Student: A phenylalanine sits amid lysines and an arginine at this site on a transthyretin-like family protein from Caenorhabditis angaria.

Target: MIFPIFSIFLLISLTSSTEIYIQGSMKCNLNSEFRAKIDLIEEDATYLSSDLIKSKFLGTKSSGVSHNFSIKGTFDGGDGVLDNEYEPVLIIHHNCMDNPDGFGNVYRRFKTVPIWTPSANFTGLSFKLDNRLDENLPQ

Starting binder: QSDKYIEVTIYFKDLKDTDGDPDEAVERRLRFPLSASRSEIRRAVEEEERRLEEEYGADDFLVLWRER

In silico complex, binder last:
């Protein structure tokens, strides 16, 4: 008669991963040709380490000023989830700079997601890249 | 560990790999002494890009430079 209760708790503990989906747009007003590398990163809540989950390359040769992107990855924490929450981070490395040899980055931290969440979506983002160089993450 | 250097990272897509995510970024890293000129670095990067075109079919590149 007690066994069904333990089975329910065991089933909850079998959920081991969260799918994170991020969608938005980025634009470069400096020129119509730019490149970007979009990184989906799981940061440790203590900021001691980070894991690269997925990385995408975006090149554009169109005259359009705004270009859509999406990136999706599975967060499972590996050995490093200390607070039962995932901290999703997006880093966009880009060359949308006045200096033709220059480079920049955009750093965006999202609201933490409990590890038992099946999926979380962060949509409707908009990034202006022009000469943007946010602080670098710890190596 | 005391020596600094210039690290150049080249990001591209592997266009010959049909089994994976076609937009996945792949990287190649190059290291240069701090004394290297910008033109030397640019020339070496262009040569590496040609090798990446041959090896991966890559046709577009993002090049980032960082002192380490």
């Amino acid at each position: 008669m007690i066994f069904p209760i333990f089975s329910i708790f065991l089933l909850i503990s079998l959920t081991s991963s969260t799918e994170i989906y991020i969608q938005g747009s980025m634009k470069c007003n400096l020129n119509s040709e730019f490149r970007a590398k979009i990184d989906l990163i799981e940061e440790d809540a203590t900021y001691l380490s980070s894991d690269l989950i997925k990385s995408k390359f975006l090149g554009t040769k169109s005259s359009g000023v705004s270009h859509n992107f999406s990136i999706k990855g599975t967060f499972d924490g590996g050995d490093g989830v200390l607070d039962n929450e995932y901290e999703p981070v997006l880093i966009i490395h880009h060359n949308c700079m006045d200096n033709p040899d220059g480079f920049g980055n955009v750093y965006r931290r999202f609201k933490t997601v409990p590890i038992w969440t099946p999926s979380a979506n962060f949509t409707g983002l908009s990034f202006k890249l022009d000469n943007r160089l946010d602080e670098n993450l710890p190596q | 560990q005391s020596d600094k250097y210039i690290e150049v990272t080249i990001y591209f897509k592997d266009l010959k790999d049909t089994d994976g995510d076609p937009d996945e970024a792949v990287e190649r890293r190059l290291r240069f002494p701090l004394s290297a000129s910008r033109s030397e670095i640019r020339r070496a990067v262009e040569e590496e890009e040609r090798r990446l075109e041959e090896e991966y079919g890559a046709d577009d590149f993002l090049v980032l430079w960082r002192e380490r």

Tutor: That is target F57, touched by binder Y11, K13, D23, A25 and D60. All structures and binding effects here are computed, with no experimental test.

Student: Binder Y11 rests on target K37 and F57, D23 touches K56 and pairs backbones with F57, and E24 grazes S55 and K56. With Y11V, D23F and E24N: gain, loss or no real change?

Tutor: A predicted gain, making this the baseline. V11 and F23 keep those contacts, and N24 hydrogen-bonds to target K54. Binder E27 gains a salt bridge to K37, perhaps given room by the smaller valine.

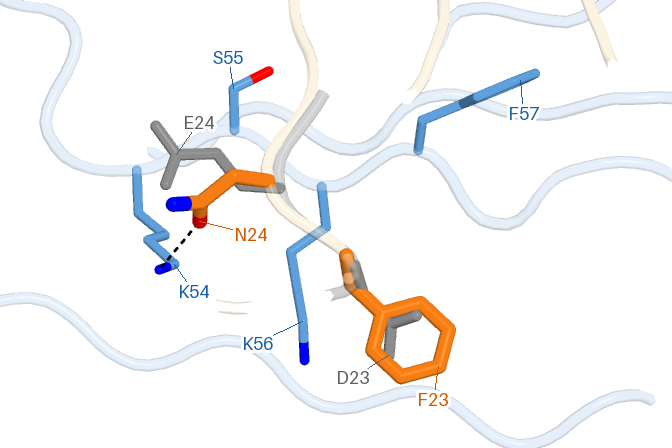
D23F and E24N beside target K54 to F57, with old side chains gray, new ones orange and target residues blue. Throughout, dashed lines are the polar contacts of just the one model drawn; the text follows the consensus of the predictions, so the two can differ.

Student: Binder D60 salt-bridges target R35 and hydrogen-bonds T60. On the third strand, L62 lies against target R35, A36, F57 and N95, and L64 against H93 and F103. Is the D60N, L62M, L64Q variant a poorer binder?

Tutor: Yes, far poorer in prediction, with no reliable placement. Losing both charge and leucine packing may be responsible.

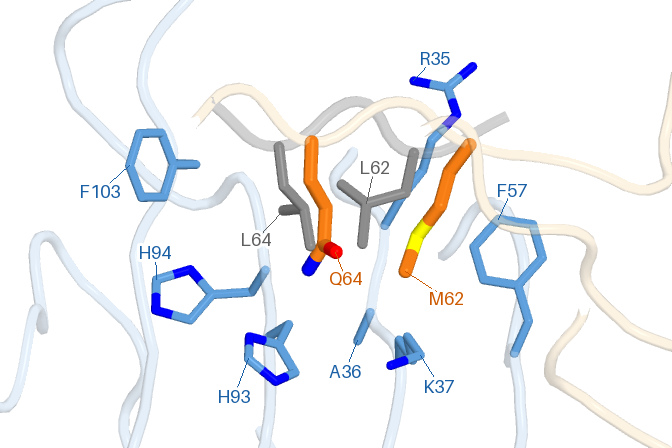
L62M and L64Q overlaid on the baseline pose, near target R35, H93 and F103.

Student: Say what V11W, D21Y and L64N do. V11 touches target K37 and F57, D21 salt-bridges K54, and L64 meets H93 and F103.

Tutor: They greatly loosen the modelled interaction, leaving the pose uncertain. Tryptophan may crowd K37, while asparagine offers F103 little nonpolar surface.

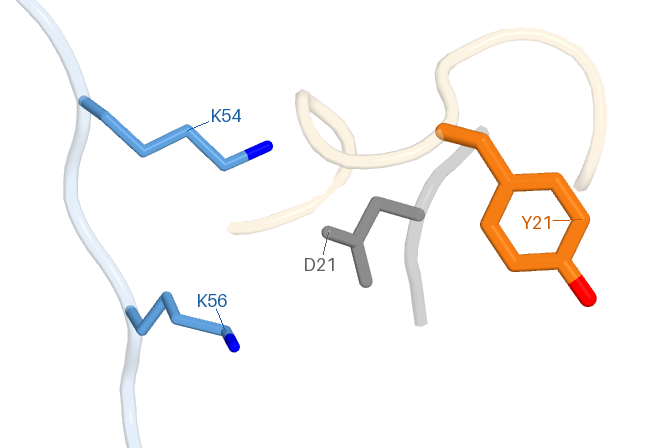
D21Y overlaid on the baseline pose, near target K54 and K56.

Student: Suppose we make F23Y, N24Y and E27W, where the binder meets target K56, K54 and K37 respectively. Gain or loss?

Tutor: A large predicted loss, without a dependable pose. Tryptophan cannot replace E27's salt bridge, which may contribute.

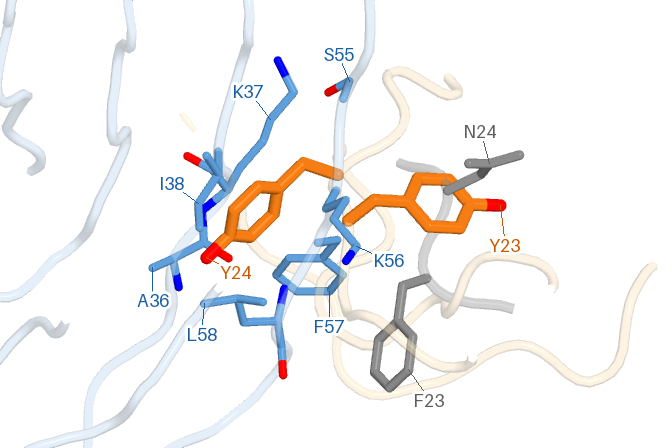
F23Y and N24Y overlaid on the baseline pose, near target S55 to L58.

Student: F23 touches target K56; A25 nestles against K37 and S55 to F57, pairing backbones with S55; F61's backbone bonds to R35. Is F23Y, A25R, F61Q poorer?

Tutor: Far poorer, the prediction says, and no pose is convincing. Arginine plausibly brings excess bulk and positive charge between target lysines.

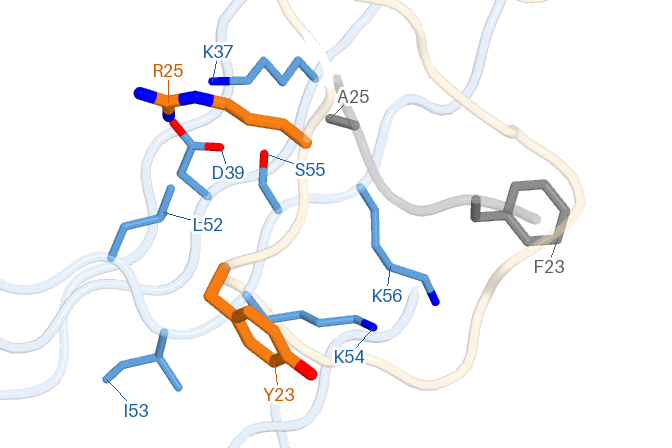
A25R and F23Y overlaid on the baseline pose, near target K37, K54 and K56.

Student: What do D21Y, R42Y and D60Y do? The originals salt-bridge target K54, D101 and R35 respectively.

Tutor: Predicted binding loosens sharply, with no settled arrangement. Tyrosine supplies none of those charges, a likely cost.

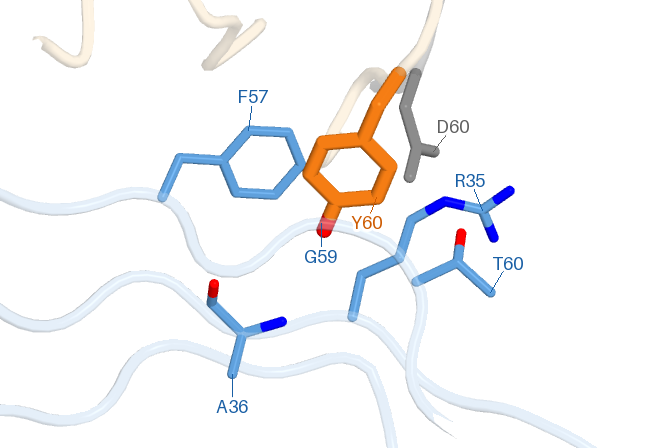
D60Y overlaid on the baseline pose, near target R35, F57 and T60.

Student: Say we engineer L62H and L64K, replacing the leucines on target A36, F57, H93 and F103. Gain or loss?

Tutor: A large computed loss, and the placement is unreliable. This patch probably suits nonpolar side chains better, though either replacement could be responsible.

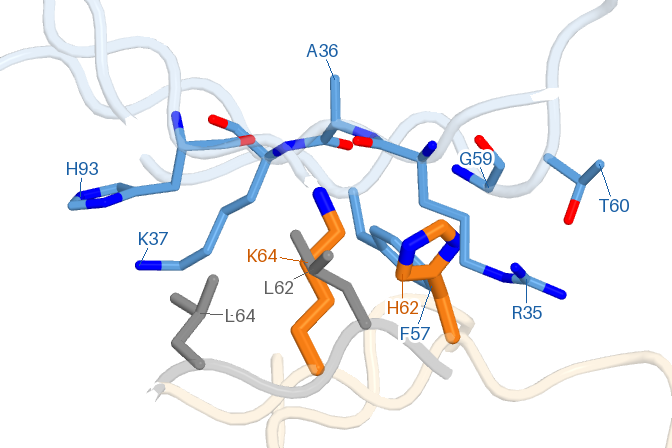
L62H and L64K overlaid on the baseline pose, near target R35, F57 and H93.

Student: F23 contacts target K56, E27 pairs with K37, and W65 leans on F103. Is F23L, E27T, W65F a poorer binder?

Tutor: Yes, much poorer as modelled, with no trustworthy pose. Threonine's inability to form the K37 salt bridge is one suspect.

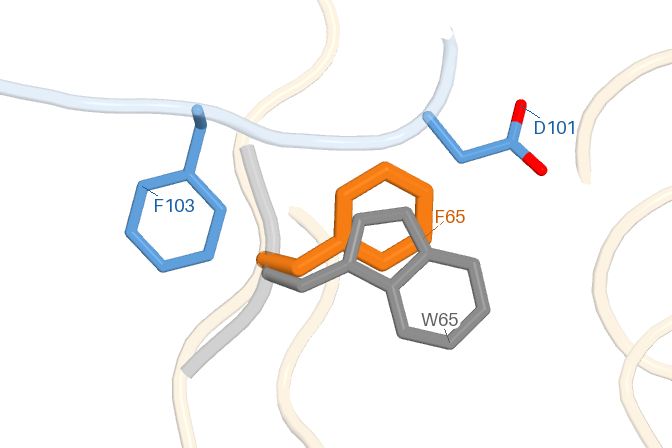
W65F overlaid on the baseline pose, near target D101 and F103.

Student: Say what A25D, D60T and L64H do, given A25's fit against target S55 to F57, D60's bridge to R35 and L64's contact with F103.

Tutor: They loosen predicted binding severely, leaving no clear pose. Aspartate might complement nearby lysines yet fit alanine's space badly, and threonine removes the charge facing R35.

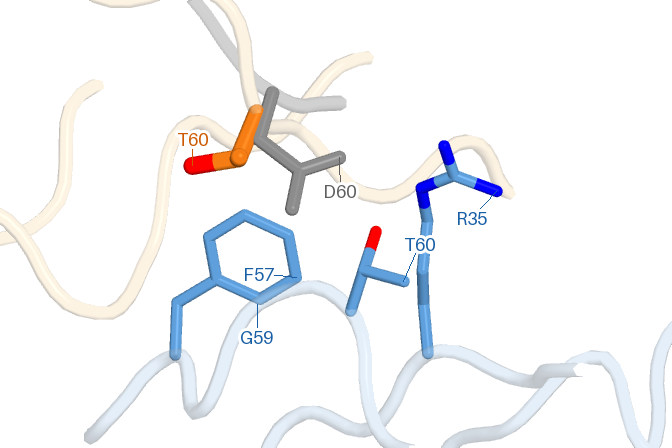
D60T overlaid on the baseline pose, near target R35, F57 and T60.

Student: V11 touches target K37 and F57, while E27 and D60 salt-bridge K37 and R35. With V11A, E27T and D60E, gain or loss?

Tutor: A large predicted loss. A11 no longer reaches F57, T27 only grazes K37, and E60 keeps the T60 hydrogen bonds but loses R35. Side-chain length seems to matter alongside charge.

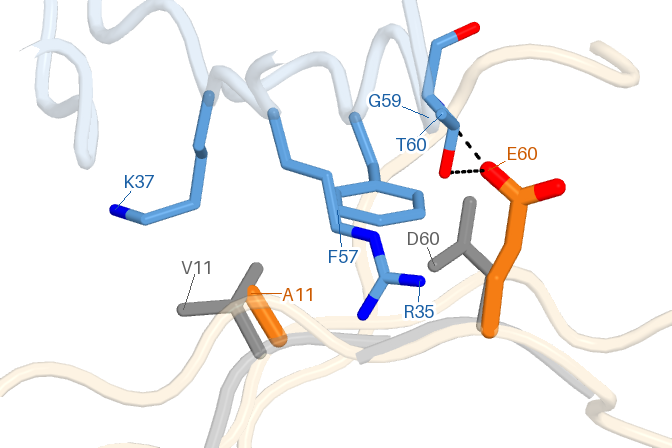
D60E and V11A beside target R35, K37, F57 and T60.

Student: F23 and A25 pair backbones with target F57 and S55, and D60 holds R35. Is F23D, A25N, D60Y poorer?

Tutor: Far poorer by prediction, with the pose unresolved. Aspartate at 23 paired backbones in the starting design, so the other replacements look likelier causes.

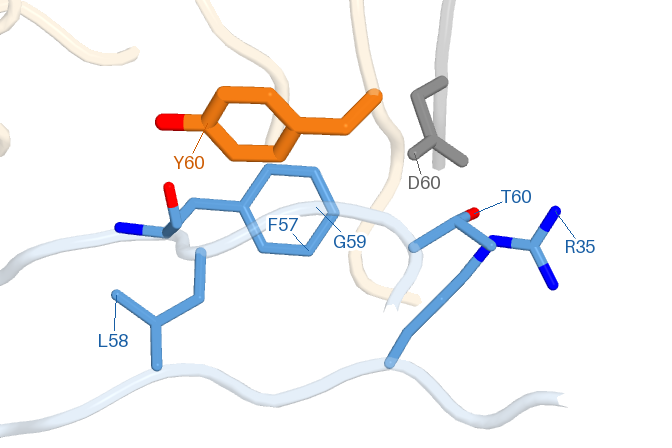
D60Y overlaid on the baseline pose, near target R35 and F57 to T60.

Student: What do V11L, F23Y and L64E do, where the binder touches target K37, K56, F57, H93 and F103?

Tutor: They loosen the modelled interaction. E64 hydrogen-bonds to H93 and L11 keeps valine's partners, but the pose shifts. Both backbone pairings, with target S55 and F57, disappear, probably outweighing the new bond.

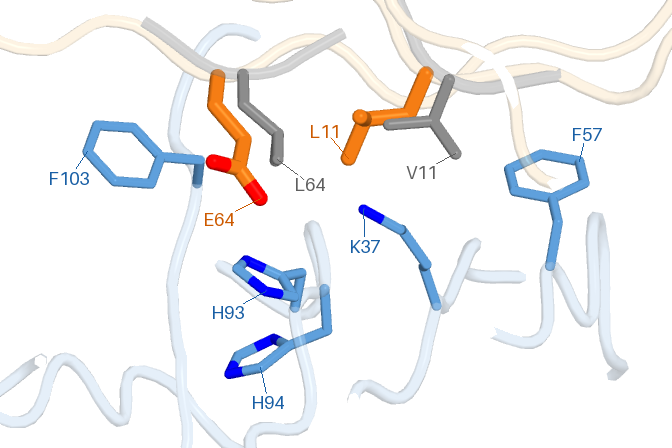
L64E and V11L beside target K37, F57, H93 and F103.

Student: F12 only brushes target F57, whereas L62 rests on A36 and F57, and L64 on F103. Say we introduce F12V, L62V and L64M. Gain or loss?

Tutor: A large expected loss, with no credible placement. All remain nonpolar, so shape may matter, either at the interface or within the binder's fold.

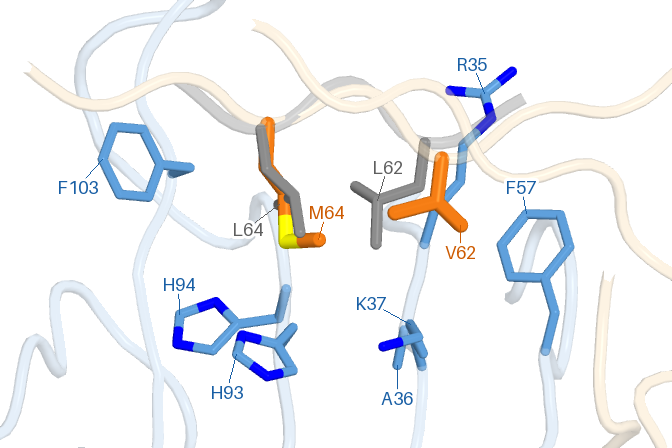
L62V and L64M overlaid on the baseline pose, near target A36, F57 and F103.

Student: D21 and D60 salt-bridge target K54 and R35; R66 skims F103 and Q139. Is D21L, D60E, R66Q poorer?

Tutor: Yes, predicted to be far poorer, and its pose is doubtful. Glutamate at 60 missed R35 earlier and may do so again.

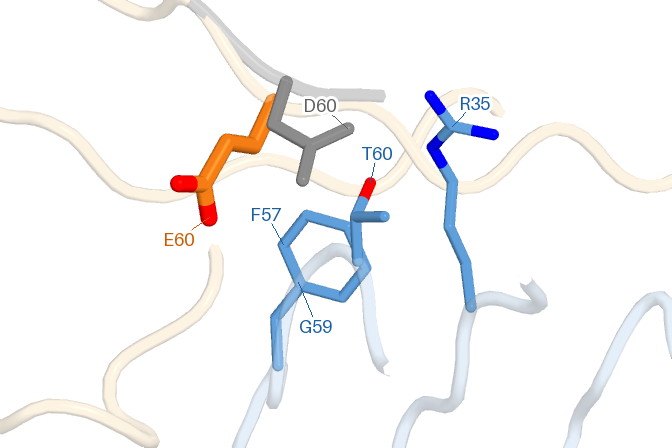
D60E overlaid on the baseline pose, near target R35, F57 and T60.

Student: Say what K13R and W65M do. K13 lies on target F57, and W65 on F103.

Tutor: They tighten the predicted interaction, and both enter the baseline. R13 still touches F57, while M65 only grazes F103. Arginine's flat charged group may suit the aromatic ring, but the contacts show no clear reason for the gain.

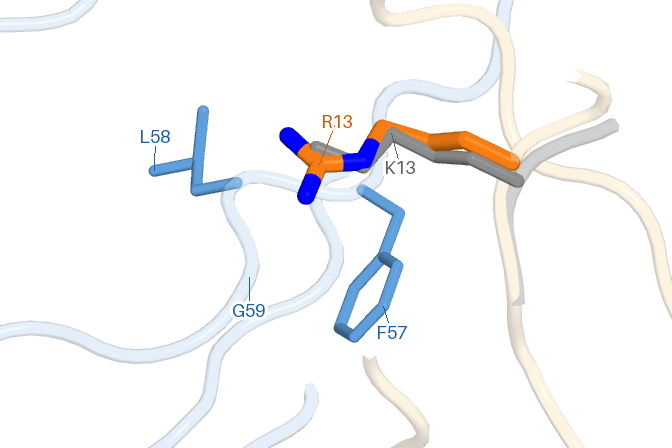
K13R beside target F57, L58 and G59.

Student: V11 touches target K37 and F57, F61's backbone bonds to R35, and L62 spans R35, A36, F57, H93 and N95. With V11L, F61Y and L62V, gain or loss?

Tutor: A large modelled loss, with no firm pose. Valine may be too short to span leucine's patch.

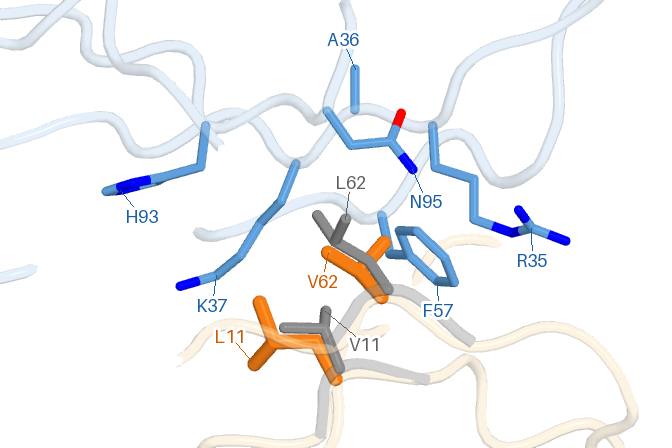
L62V and V11L overlaid on the baseline pose, near target K37, F57 and H93.

Student: N24 hydrogen-bonds to target K54, while binder K4 and E49 make no steady target contact. Is K4R, N24E, E49K poorer?

Tutor: No, it is predicted to bind better and becomes the baseline. R4 and K49 still lack steady contacts, and E24 just brushes target S55 and F57. M65 settles onto F103, but binder D21 and R38 lose their salt bridges to K54 and D101. These contacts don't explain the gain.

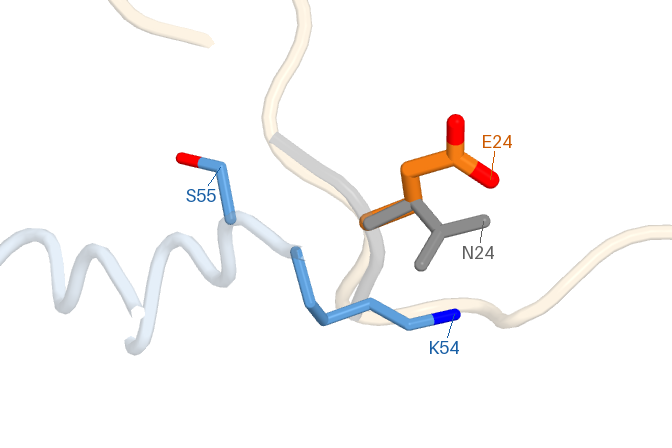
N24E beside target K54 and S55.

Student: What do F23T, E24M and D60V do? F23 meets target K56 and F57, E24 skims S55 and F57, and D60 bonds to R35 and T60.

Tutor: They greatly loosen computed binding, leaving placement uncertain. Valine's side chain can make none of D60's polar bonds, a plausible cause.

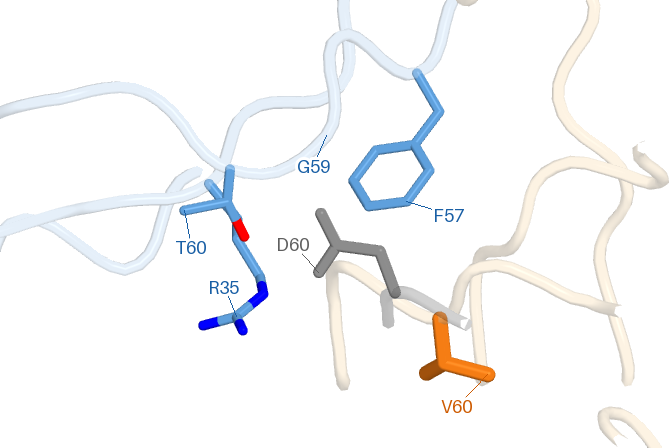
D60V overlaid on the baseline pose, near target R35, F57 and T60.

Student: V11 touches target K37 and F57, F23 meets K56 and F57, and R66 grazes P138 and Q139. Say we make V11Y, F23D and R66E. Gain or loss?

Tutor: A predicted loss. Y11 and D23 keep those contacts, E66 touches target F103, and binder R38 regains D101. But M65 leaves F103 and E27 loses K37, again suggesting that tyrosine at 11 obstructs that salt bridge.

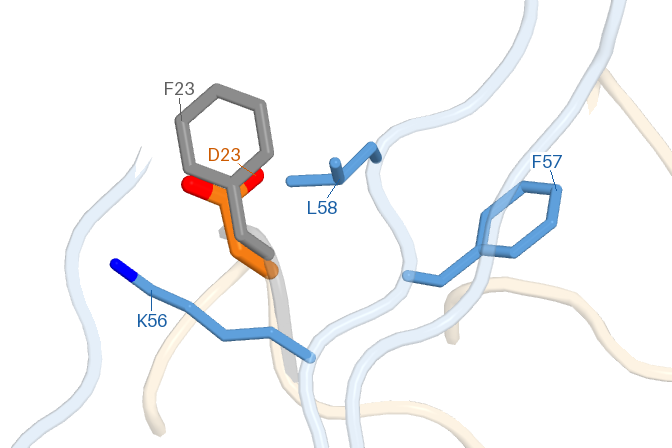
F23D beside target K56, F57 and L58.

Student: Which design is best overall?

Tutor: The baseline carrying K4R, Y11V, K13R, D23F, E49K and W65M, with position 24 back to glutamate. It has a confidently modelled interface and is predicted to bind far better than the start.

Final binder: QSDRYIEVTIVFRDLKDTDGDPFEAVERRLRFPLSASRSEIRRAVEEEKRRLEEEYGADDFLVLMRER

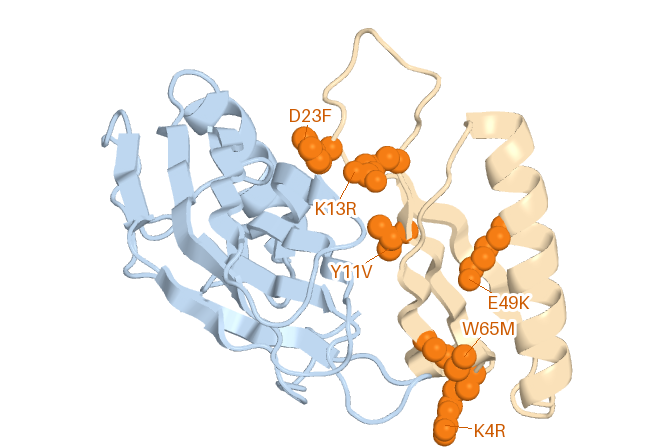
The final complex, target pale blue and binder pale orange, with side chains differing from the start as orange spheres.

Student: What does this target want from a binder?

Tutor: The predictions favor V11 and R13 against target F57, and F23 and a small A25 pairing backbones with F57 and S55. They favor acids facing the target's positive charges: E27 for K37, and the short D60 for R35 and the neighboring T60. On the third strand, they favor leucine at 62 across A36, F57 and H93, with L64 and M65 against F103.

They disfavor enlarging A25, neutralizing E27, replacing D60 even with glutamate, or exchanging either leucine, even for another nonpolar residue. Since replacements always came in groups, each single-position preference remains an inference.